# Nanobody mutations against a Bacteroidota glutamine amidotransferase domain

The starting design is a 125-residue nanobody that sits on its target mainly through CDR2 and CDR3. The target is a glutamine amidotransferase domain-containing protein from Bacteroidota. Every structure and binding effect here is computed, so however plausible, none is a measurement.

Target sequence: MWLLIDNYDSFSHILLDYLQQINANTVCIQNDALSLTEIINMAPKRIILSPGPKTPEQAGITMEVIRHFHDKVPILGVCLGHQAIARFLGAKVLRSPYPVHGKTSIIKHTGSGIFKGMEQNFKVMRYHSLRVEDYEETGMVPWAMASDDQSLMAFGHQHYPLTGIQFHPESILTENGLALLKAWNTYFKNE

Starting nanobody: QVQLVESGGGLVQTGGSLRLSCAASGRTLSDYDMGWFRQAPGKEREFVSSISRSGLRTFYANSVKGRFTISRDNAKNTVYLQMNSLKAEDTAVYYCAARLEPPGSPRRPEAYDYWGQGTQVTVSS

Predicted structure:
Amino acid sequence: MWLLIDNYDSFSHILLDYLQQINANTVCIQNDALSLTEIINMAPKRIILSPGPKTPEQAGITMEVIRHFHDKVPILGVCLGHQAIARFLGAKVLRSPYPVHGKTSIIKHTGSGIFKGMEQNFKVMRYHSLRVEDYEETGMVPWAMASDDQSLMAFGHQHYPLTGIQFHPESILTENGLALLKAWNTYFKNE
Amino acid sequence: QVQLVESGGGLVQTGGSLRLSCAASGRTLSDYDMGWFRQAPGKEREFVSSISRSGLRTFYANSVKGRFTISRDNAKNTVYLQMNSLKAEDTAVYYCAARLEPPGSPRRPEAYDYWGQGTQVTVSS
């Protein structure tokens, strides 16, 4: 069973649909619906953290879930979730000097991790005013950057099954969105 | 405020085995990532092995991979390092370390907040 934690995102149902195409046993809860103990008792095999408003610290149970599960099961953070995982790892989550309100960027990626075998320079939808910075010494491995403003767009981790994606793979304006989620599933198949 | 005490060091011949223990007091180890480091005379302290707070993730230096095994026992509040096929180059003071802070690089000594006093391992030919 996969668990999607909905940070009250307007499009969580689209992300849920994508995840259910990969694992039909994907359950969604809002970030204030259950306690950590109740989530532990659900015994999720993977956790996905949705986009959402505000900051990581204001995203309900999200930071506690990362703290408890980060070394137990694969966790994927999308937009706000990407920022929450990065914050947990000791990176800074700061107001961007170039906030992005619903536009696409071209990304460049390393061809590593979930990007193995994917084409370069594809479009991704962005909708965020915060960006991750100062992630050296955190064990984060940069996987993708936005070509226009050099914002970190995706990361893995050297040691833990943690993945972040700053852009919205569930958007129709993001190229390869479902393929990236399938790649995430495959990348952690032995977890 | 966790306090760490290593034991199990000693003199052993090449090819032999030792099991190091790290007993904790003051706090339970379940909230801590744990590591083993070693320091030979005149050298920098180097990473040997680490284990995540759940026990599900383990990491090893290339020089010990396949020979050493880290484990933890929450009921005894203790972390272990099983050292097999010992070599002269394994001679060092071995230190147990604990990290409460968010996980970063488990291989860096600077990432660990609490340290034991160390136990000597000497491998003779």
């Amino acid at each position: 069973m996969w668990l999607l934690i909905d940070n009250y995102d307007s499009f969580s149902h689209i992300l849920l649909d994508y995840l259910q195409q990969i694992n039909a046993n994907t359950v969604c809860i809002q970030n204030d619906a259950l306690s950590l103990t109740e989530i532990i008792n659900m015994a999720p095999k993977r956790i996905i953290l949705s986009p959402g408003p505000k900051t990581p610290e204001q995203a309900g149970i999200t930071m506690e879930v990362i703290r408890h599960f980060h070394d137990k099961v694969p966790i994927l953070g999308v937009c706000l979730g990407h920022q929450a995982i990065a914050r947990f790892l000791g990176a800074k989550v700061l107001r961007s000097p170039y906030p992005v309100h619903g536009k696409t960027s071209i990304i460049k990626h390393t061809g590593s991790g979930i990007f193995k075998g994917m084409e370069q320079n594809f479009k991704v939808m962005r909708y965020h005013s915060l960006r991750v910075e100062d992630y050296e010494e955190t064990g984060m491995v940069p996987w993708a950057m936005a070509s226009d403003d050099q914002s970190l767009m995706a990361f893995g981790h050297q040691h833990y099954p943690l993945t972040g994606i700053q852009f919205h793979p569930e958007s129709i304006l993001t190229e390869n969105g479902l393929a990236l989620l399938k790649a995430w599933n495959t990348y952690f198949k032995n977890e | 405020q966790v306090q760490l005490v290593e034991s199990g060091g000693g003199l052993v011949q090449t090819g032999g085995s030792l099991r190091l223990s790290c007993a904790a007091s003051g706090r339970t180890l379940s909230d801590y990532d744990m590591g083993w480091f070693r320091q030979a005379p005149g050298k920098e302290r180097e990473f040997v092995s680490s284990i995540s707070r759940s026990g599900l993730r383990t990491f090893y230096a290339n020089s010990v991979k396949g020979r050493f095994t880290i484990s933890r026992d929450n009921a005894k509040n203790t972390v272990y390092l099983q050292m097999n096929s010992l070599k002269a180059e394994d001679t060092a003071v071995y230190y147990c370390a604990a990290r409460l802070e968010p996980p970063g690089s488990p291989r860096r000594p600077e990432a660990y907040d609490y340290w034991g006093q160390g136990t000597q391992v000497t491998v003779s030919s």

Numbering is sequential along each chain, with no antibody scheme. CDR2 gathers around the target's loop residues Asp71 and Lys72, CDR3 reaches its helical His70 and Phe88, and all three CDRs meet its His159–Tyr160 loop. Each step mutates the template, meaning the best design so far, which carries on unchanged unless a variant beats it.

## Step 1: Arg57His

The nanobody's Arg57, in CDR2, hydrogen-bonds to the backbone of target Asp71, packs against Asp71, Tyr160 and Pro161, and forms a salt bridge with Glu191. With histidine, computed binding goes down sharply. No reliable pose emerges, possibly because a shorter, mostly neutral side chain cannot span these partners.

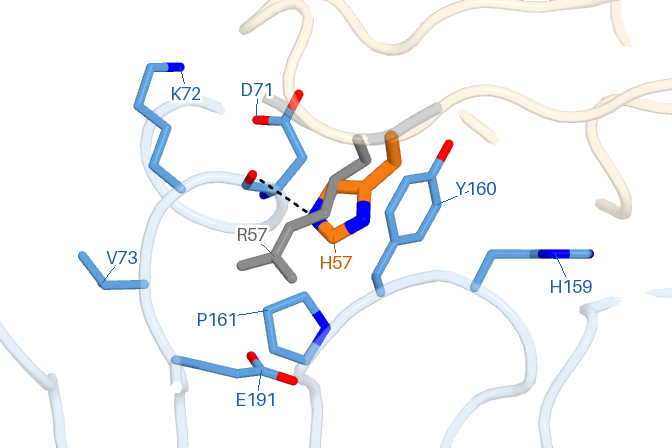
Arg57His near target Asp71, Tyr160, Pro161 and Glu191, with the old side chain gray, the new one orange and target residues blue. Dashes in these pictures mark polar contacts in a single prediction; the text follows the consensus of the predictions, so the two can differ.

## Step 2: Ser54Ala and Pro102Leu

Ser54 in CDR2 hydrogen-bonds to target Asp71 and rests against Lys72, while Pro102 in CDR3 only grazes Phe88 and Leu89. The pair is predicted to be very harmful, and the binder's placement becomes uncertain. Either the missing hydroxyl or a reshaped CDR3 could be responsible.

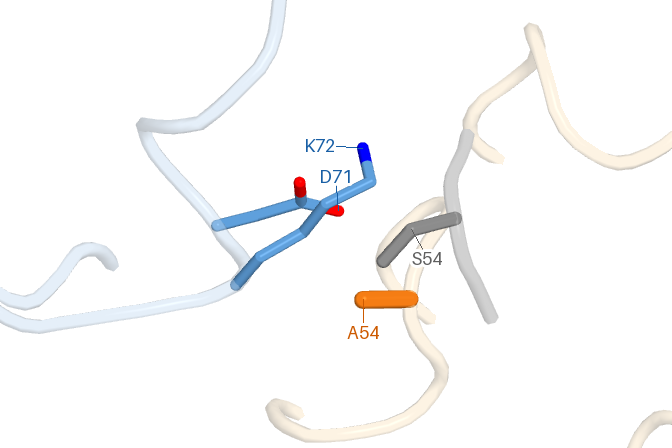
Ser54Ala beside target Asp71 and Lys72.

## Step 3: Asp33Asn

Asp33 in CDR1 hydrogen-bonds to target Tyr160. Asparagine is predicted to impair binding, leaving no dependable pose. Since the two residues are similar in size, the carboxylate itself probably matters.

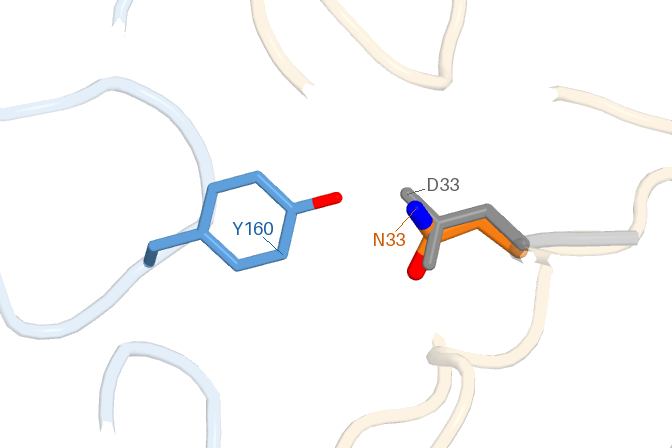
Asp33Asn beside target Tyr160.

## Step 4: Arg108Trp

Arg108 in CDR3 forms a salt bridge with the target's loop residue Glu137. Computed binding goes down with tryptophan. The complex cannot be placed with confidence, but a neutral ring is presumably a poor partner for that acid.

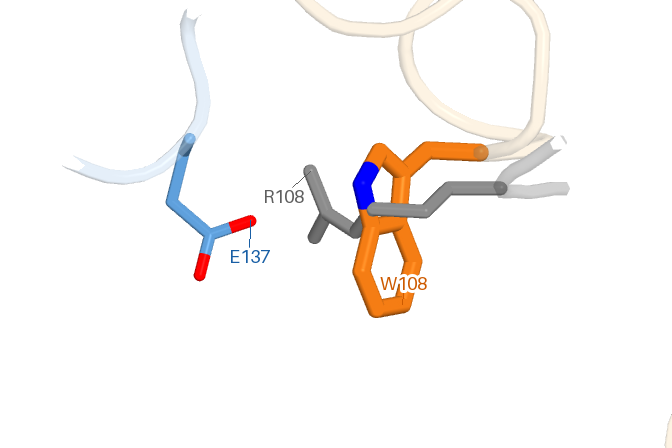
Arg108Trp beside target Glu137.

## Step 5: Phe59Val

Phe59 in CDR2 lies against target His159 and Tyr160. Valine is predicted to be harmless but no real gain, so the template stays. It still touches His159, although both it and the binder's Arg57 lose Tyr160. That packing seems dispensable here.

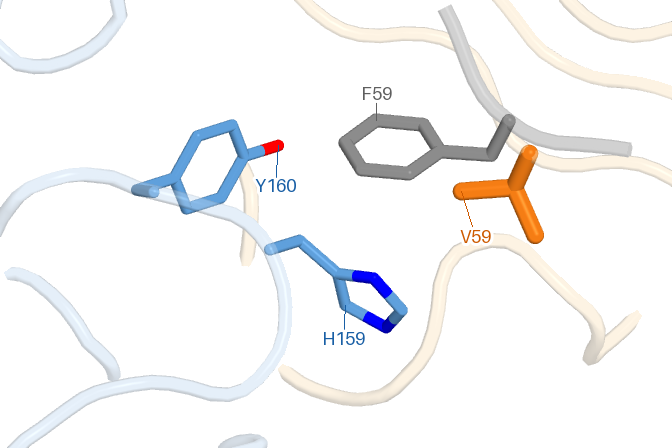
Phe59Val beside target His159 and Tyr160.

## Step 6: Phe59Trp and Pro106Val

Phe59 again starts against target His159 and Tyr160, and Pro106 in CDR3 also leans on His159. Together these mutations are predicted to improve binding, and both enter the template.

Trp59 keeps the same partners, while Arg57 loses its packing on Tyr160. Val106 still touches His159 and adds a hydrogen bond to it through its own backbone. Replacing proline frees a backbone NH, which may help, but neither mutation is tested alone.

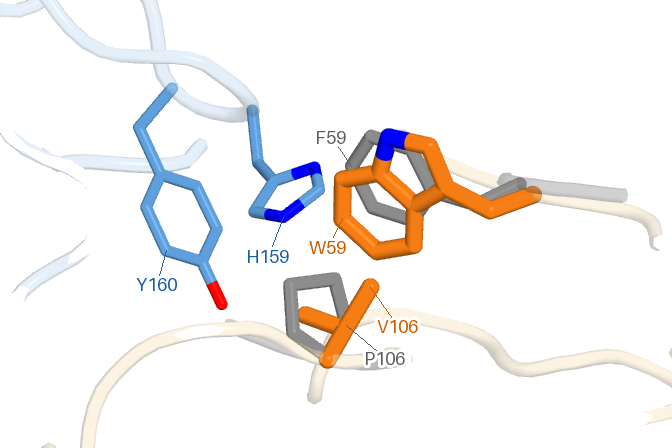
Phe59Trp and Pro106Val around target His159 and Tyr160.

## Step 7: Ser52Asn and Arg99Phe

Ser52 in CDR2 sits against target Asp71 and hydrogen-bonds to it. In this template, Arg99 in CDR3 hydrogen-bonds to Tyr160. The double mutation is predicted to impair binding severely and yields no trustworthy pose. Asparagine may crowd Asp71, and phenylalanine lacks a polar group for Tyr160, so either could be at fault.

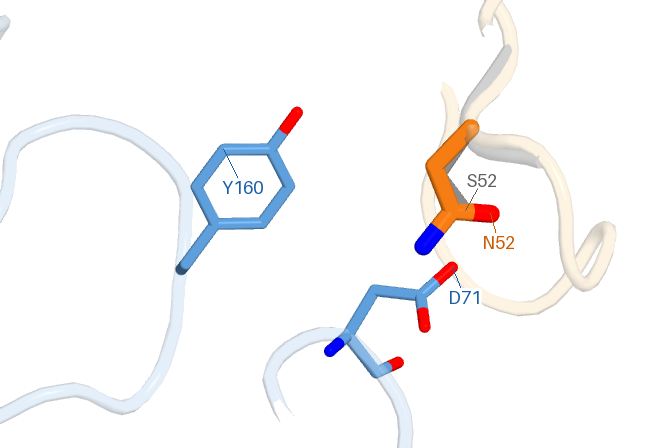
Ser52Asn near target Asp71 and Tyr160, with the variant laid onto the earlier design's pose.

## Step 8: Arg57His

In the current template, Arg57 still contacts target Asp71 and Pro161 and pairs with Glu191. Histidine is again predicted to be very harmful, with the pose unresolved. Arginine's value apparently does not depend on its former packing against Tyr160.

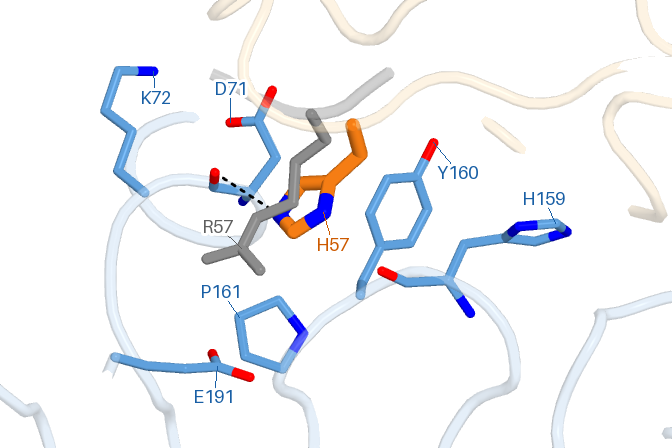
Arg57His near target Asp71, Pro161 and Glu191.

## Step 9: Pro103Arg

Pro103 in CDR3 originally lay against target His70, Phe88 and Tyr160, but has no stable contact in this template. With arginine, computed binding goes up greatly, and the mutation is carried forward.

Arg103 hydrogen-bonds to the backbone of target Phe88 and lies along Leu89 and Gly90, where a helix gives way to a loop. Exposed carbonyls at helix ends often suit arginine. The rest of CDR3 may contribute too: Pro102 gains packing on His70 and Tyr160, and Gly104 forms a backbone-to-backbone hydrogen bond with Glu137, although Glu101 loses its packing on Arg67.

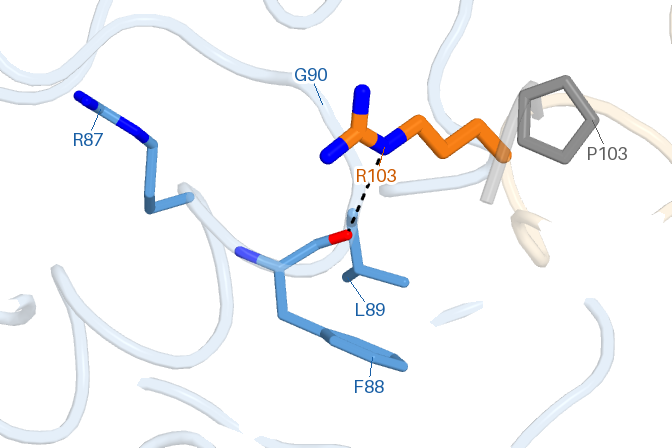
Pro103Arg beside target Arg87, Phe88, Leu89 and Gly90.

## Step 10: Asp33Val

Asp33 still hydrogen-bonds to target Tyr160. Valine is predicted to be strongly harmful and only brushes that tyrosine. The binder also loses Arg99's hydrogen bond to Tyr160 and Glu101's salt bridge to Arg67. Taken with the asparagine result, this suggests that the carboxylate helps organize the surrounding polar contacts.

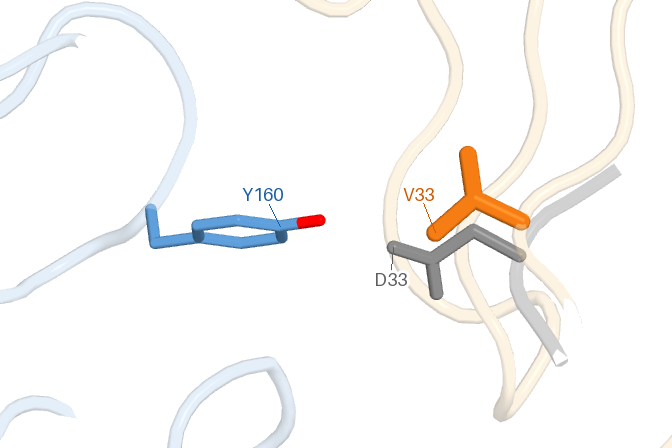
Asp33Val beside target Tyr160.

## Step 11: Pro102Ala and Ser105Gly

In CDR3, Pro102 nestles against target His70, Phe88 and Tyr160, and Ser105 hydrogen-bonds to His159. Computed binding goes down steeply for this pair. Ala102 keeps the aromatic partners, while Gly105 merely skims Glu137 and His159. The lost hydrogen bond is one candidate cause, and a floppier loop from both mutations is another.

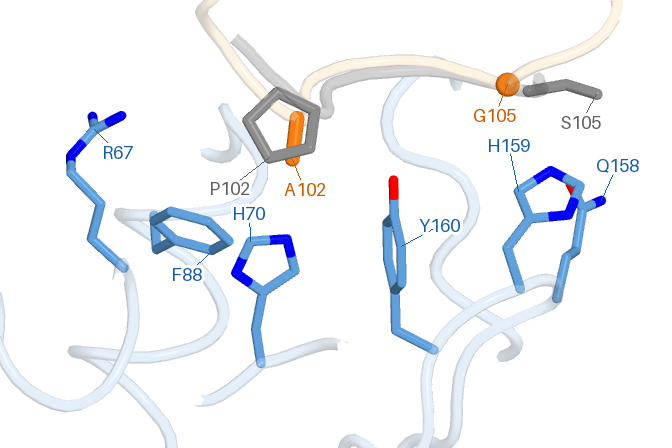
Pro102Ala and Ser105Gly near target His70, Phe88, His159 and Tyr160.

## Step 12: Arg57Lys and Glu101Asn

Arg57 links target Asp71, Pro161 and Glu191, while Glu101 in CDR3 forms a salt bridge with the target's helical Arg67. The combination is predicted to impair binding badly, and no convincing pose remains. Lysine keeps the charge without arginine's broad hydrogen-bonding head, and asparagine cannot form a salt bridge. Either could explain the loss.

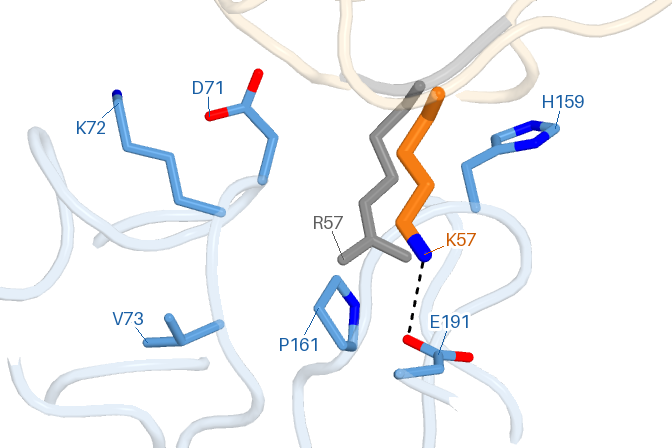
Arg57Lys near target Asp71, Pro161 and Glu191.

## Step 13: Gly55Arg and Arg99Tyr

Gly55 in CDR2 makes only glancing contact with target Asp71, and Arg99 hydrogen-bonds to Tyr160. These mutations are predicted to be very harmful together.

Arg55 finds no lasting partner, while Tyr99 keeps the hydrogen bond. The binder's Asp33 ends up near the like-charged target Asp71, and packing is lost between Trp59 and Tyr160, Pro102 and His70, and Arg103 and Leu89. Losing glycine's flexibility or Arg99's charge might unsettle the fit.

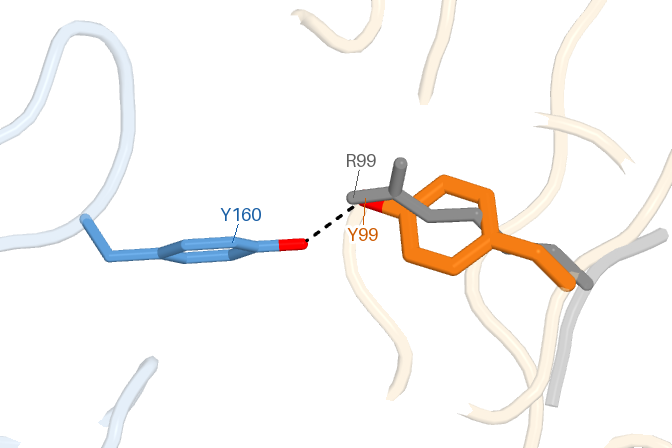
Arg99Tyr beside target Tyr160.

## Step 14: Arg53Leu

Arg53 in CDR2 rests on target His70, close to the like-charged Arg67. Leucine sends computed binding far down. It packs on Asp71 instead of His70, and the binder's Arg103 comes near target Arg87. Removing one apparent repulsion thus brings another, though the contacts do not fully explain so large a loss.

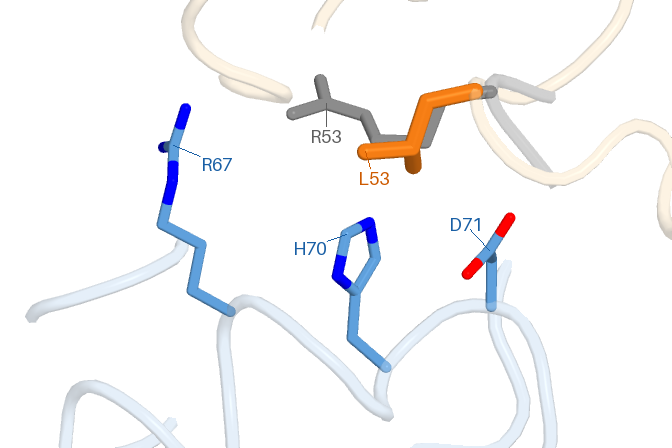
Arg53Leu near target Arg67, His70 and Asp71.

## Step 15: Arg103Ser and Ser105Gly

Arg103 hydrogen-bonds to the backbone of target Phe88 and covers Leu89 and Gly90, while Ser105 hydrogen-bonds to His159. The pair is predicted to impair binding heavily. Ser103 retains only Leu89, and Gly105 just brushes Glu137, Gly139, Gln158 and His159. The missing hydrogen bonds are a likely cause, but each mutation's share is unknown.

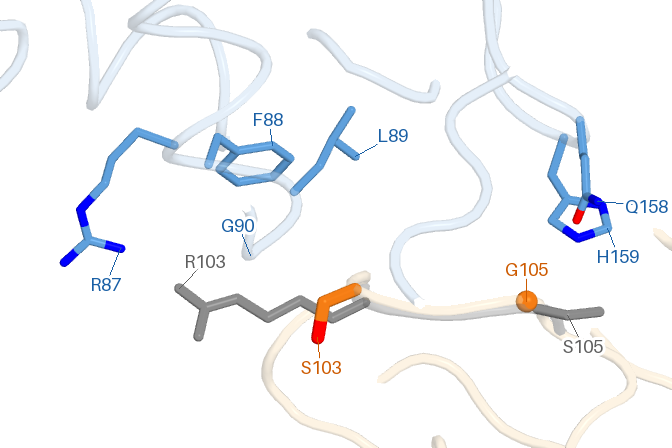
Arg103Ser and Ser105Gly near target Phe88, Leu89, Gly90 and His159.

## Step 16: Arg99Met

Arg99 hydrogen-bonds to target Tyr160. With methionine alone, computed binding goes down markedly, and the new side chain holds no consistent contact. The tyrosine variant kept that bond yet also fared poorly, albeit alongside another mutation, so arginine may contribute charge as well as a hydrogen bond.

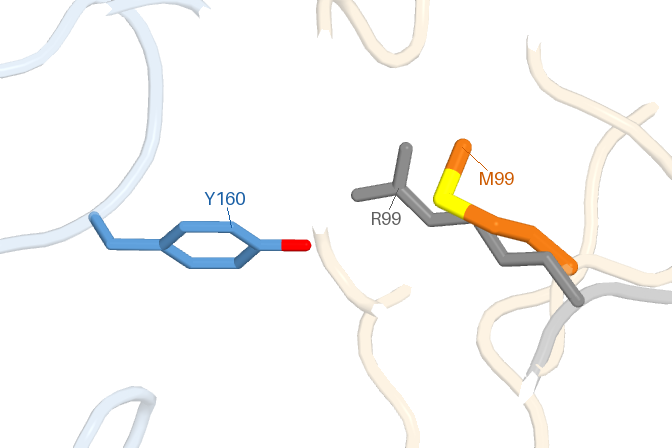
Arg99Met beside target Tyr160.

## The resulting design

The best design carries Phe59Trp, Pro106Val and Pro103Arg. Its predicted binding is far better than the start's, and its interface is modelled with confidence.

Final nanobody: QVQLVESGGGLVQTGGSLRLSCAASGRTLSDYDMGWFRQAPGKEREFVSSISRSGLRTWYANSVKGRFTISRDNAKNTVYLQMNSLKAEDTAVYYCAARLEPRGSVRRPEAYDYWGQGTQVTVSS

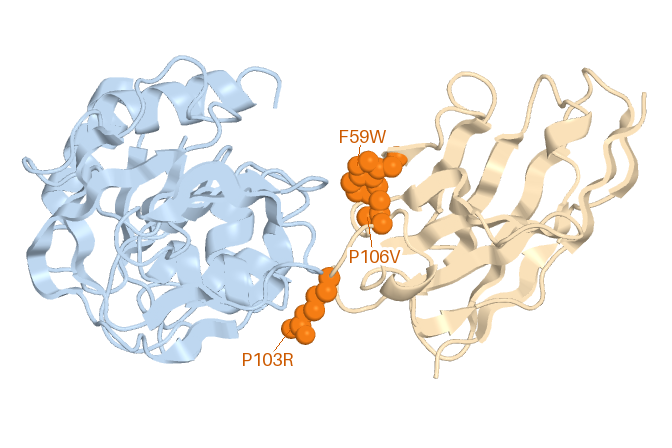
The whole final complex, with the target pale blue, the binder pale orange and side chains that differ from the start as orange spheres.

## What this target wants from a binder

The predictions favor polar anchors around an aromatic patch. Single mutations support the binder's Asp33 and Arg99 at target Tyr160, and long, positive arginines elsewhere: Arg57 between Asp71 and Glu191, Arg53 on His70, Arg108 at Glu137, and Arg103 at the Phe88 helix end.

Paired mutations more tentatively favor small hydroxyls at binder positions 52 and 54 for target Asp71 and at 105 for His159, along with glycine at 55, an acid at 101 for Arg67, and proline at 102 against the aromatics. Position 59 tolerates different hydrophobic sizes, with Trp59 and Val106 preferred as a pair.

The predictions argue against neutralizing or shortening the charged anchors, even with a near match like asparagine for aspartate, and against removing an arginine merely because a like charge sits nearby.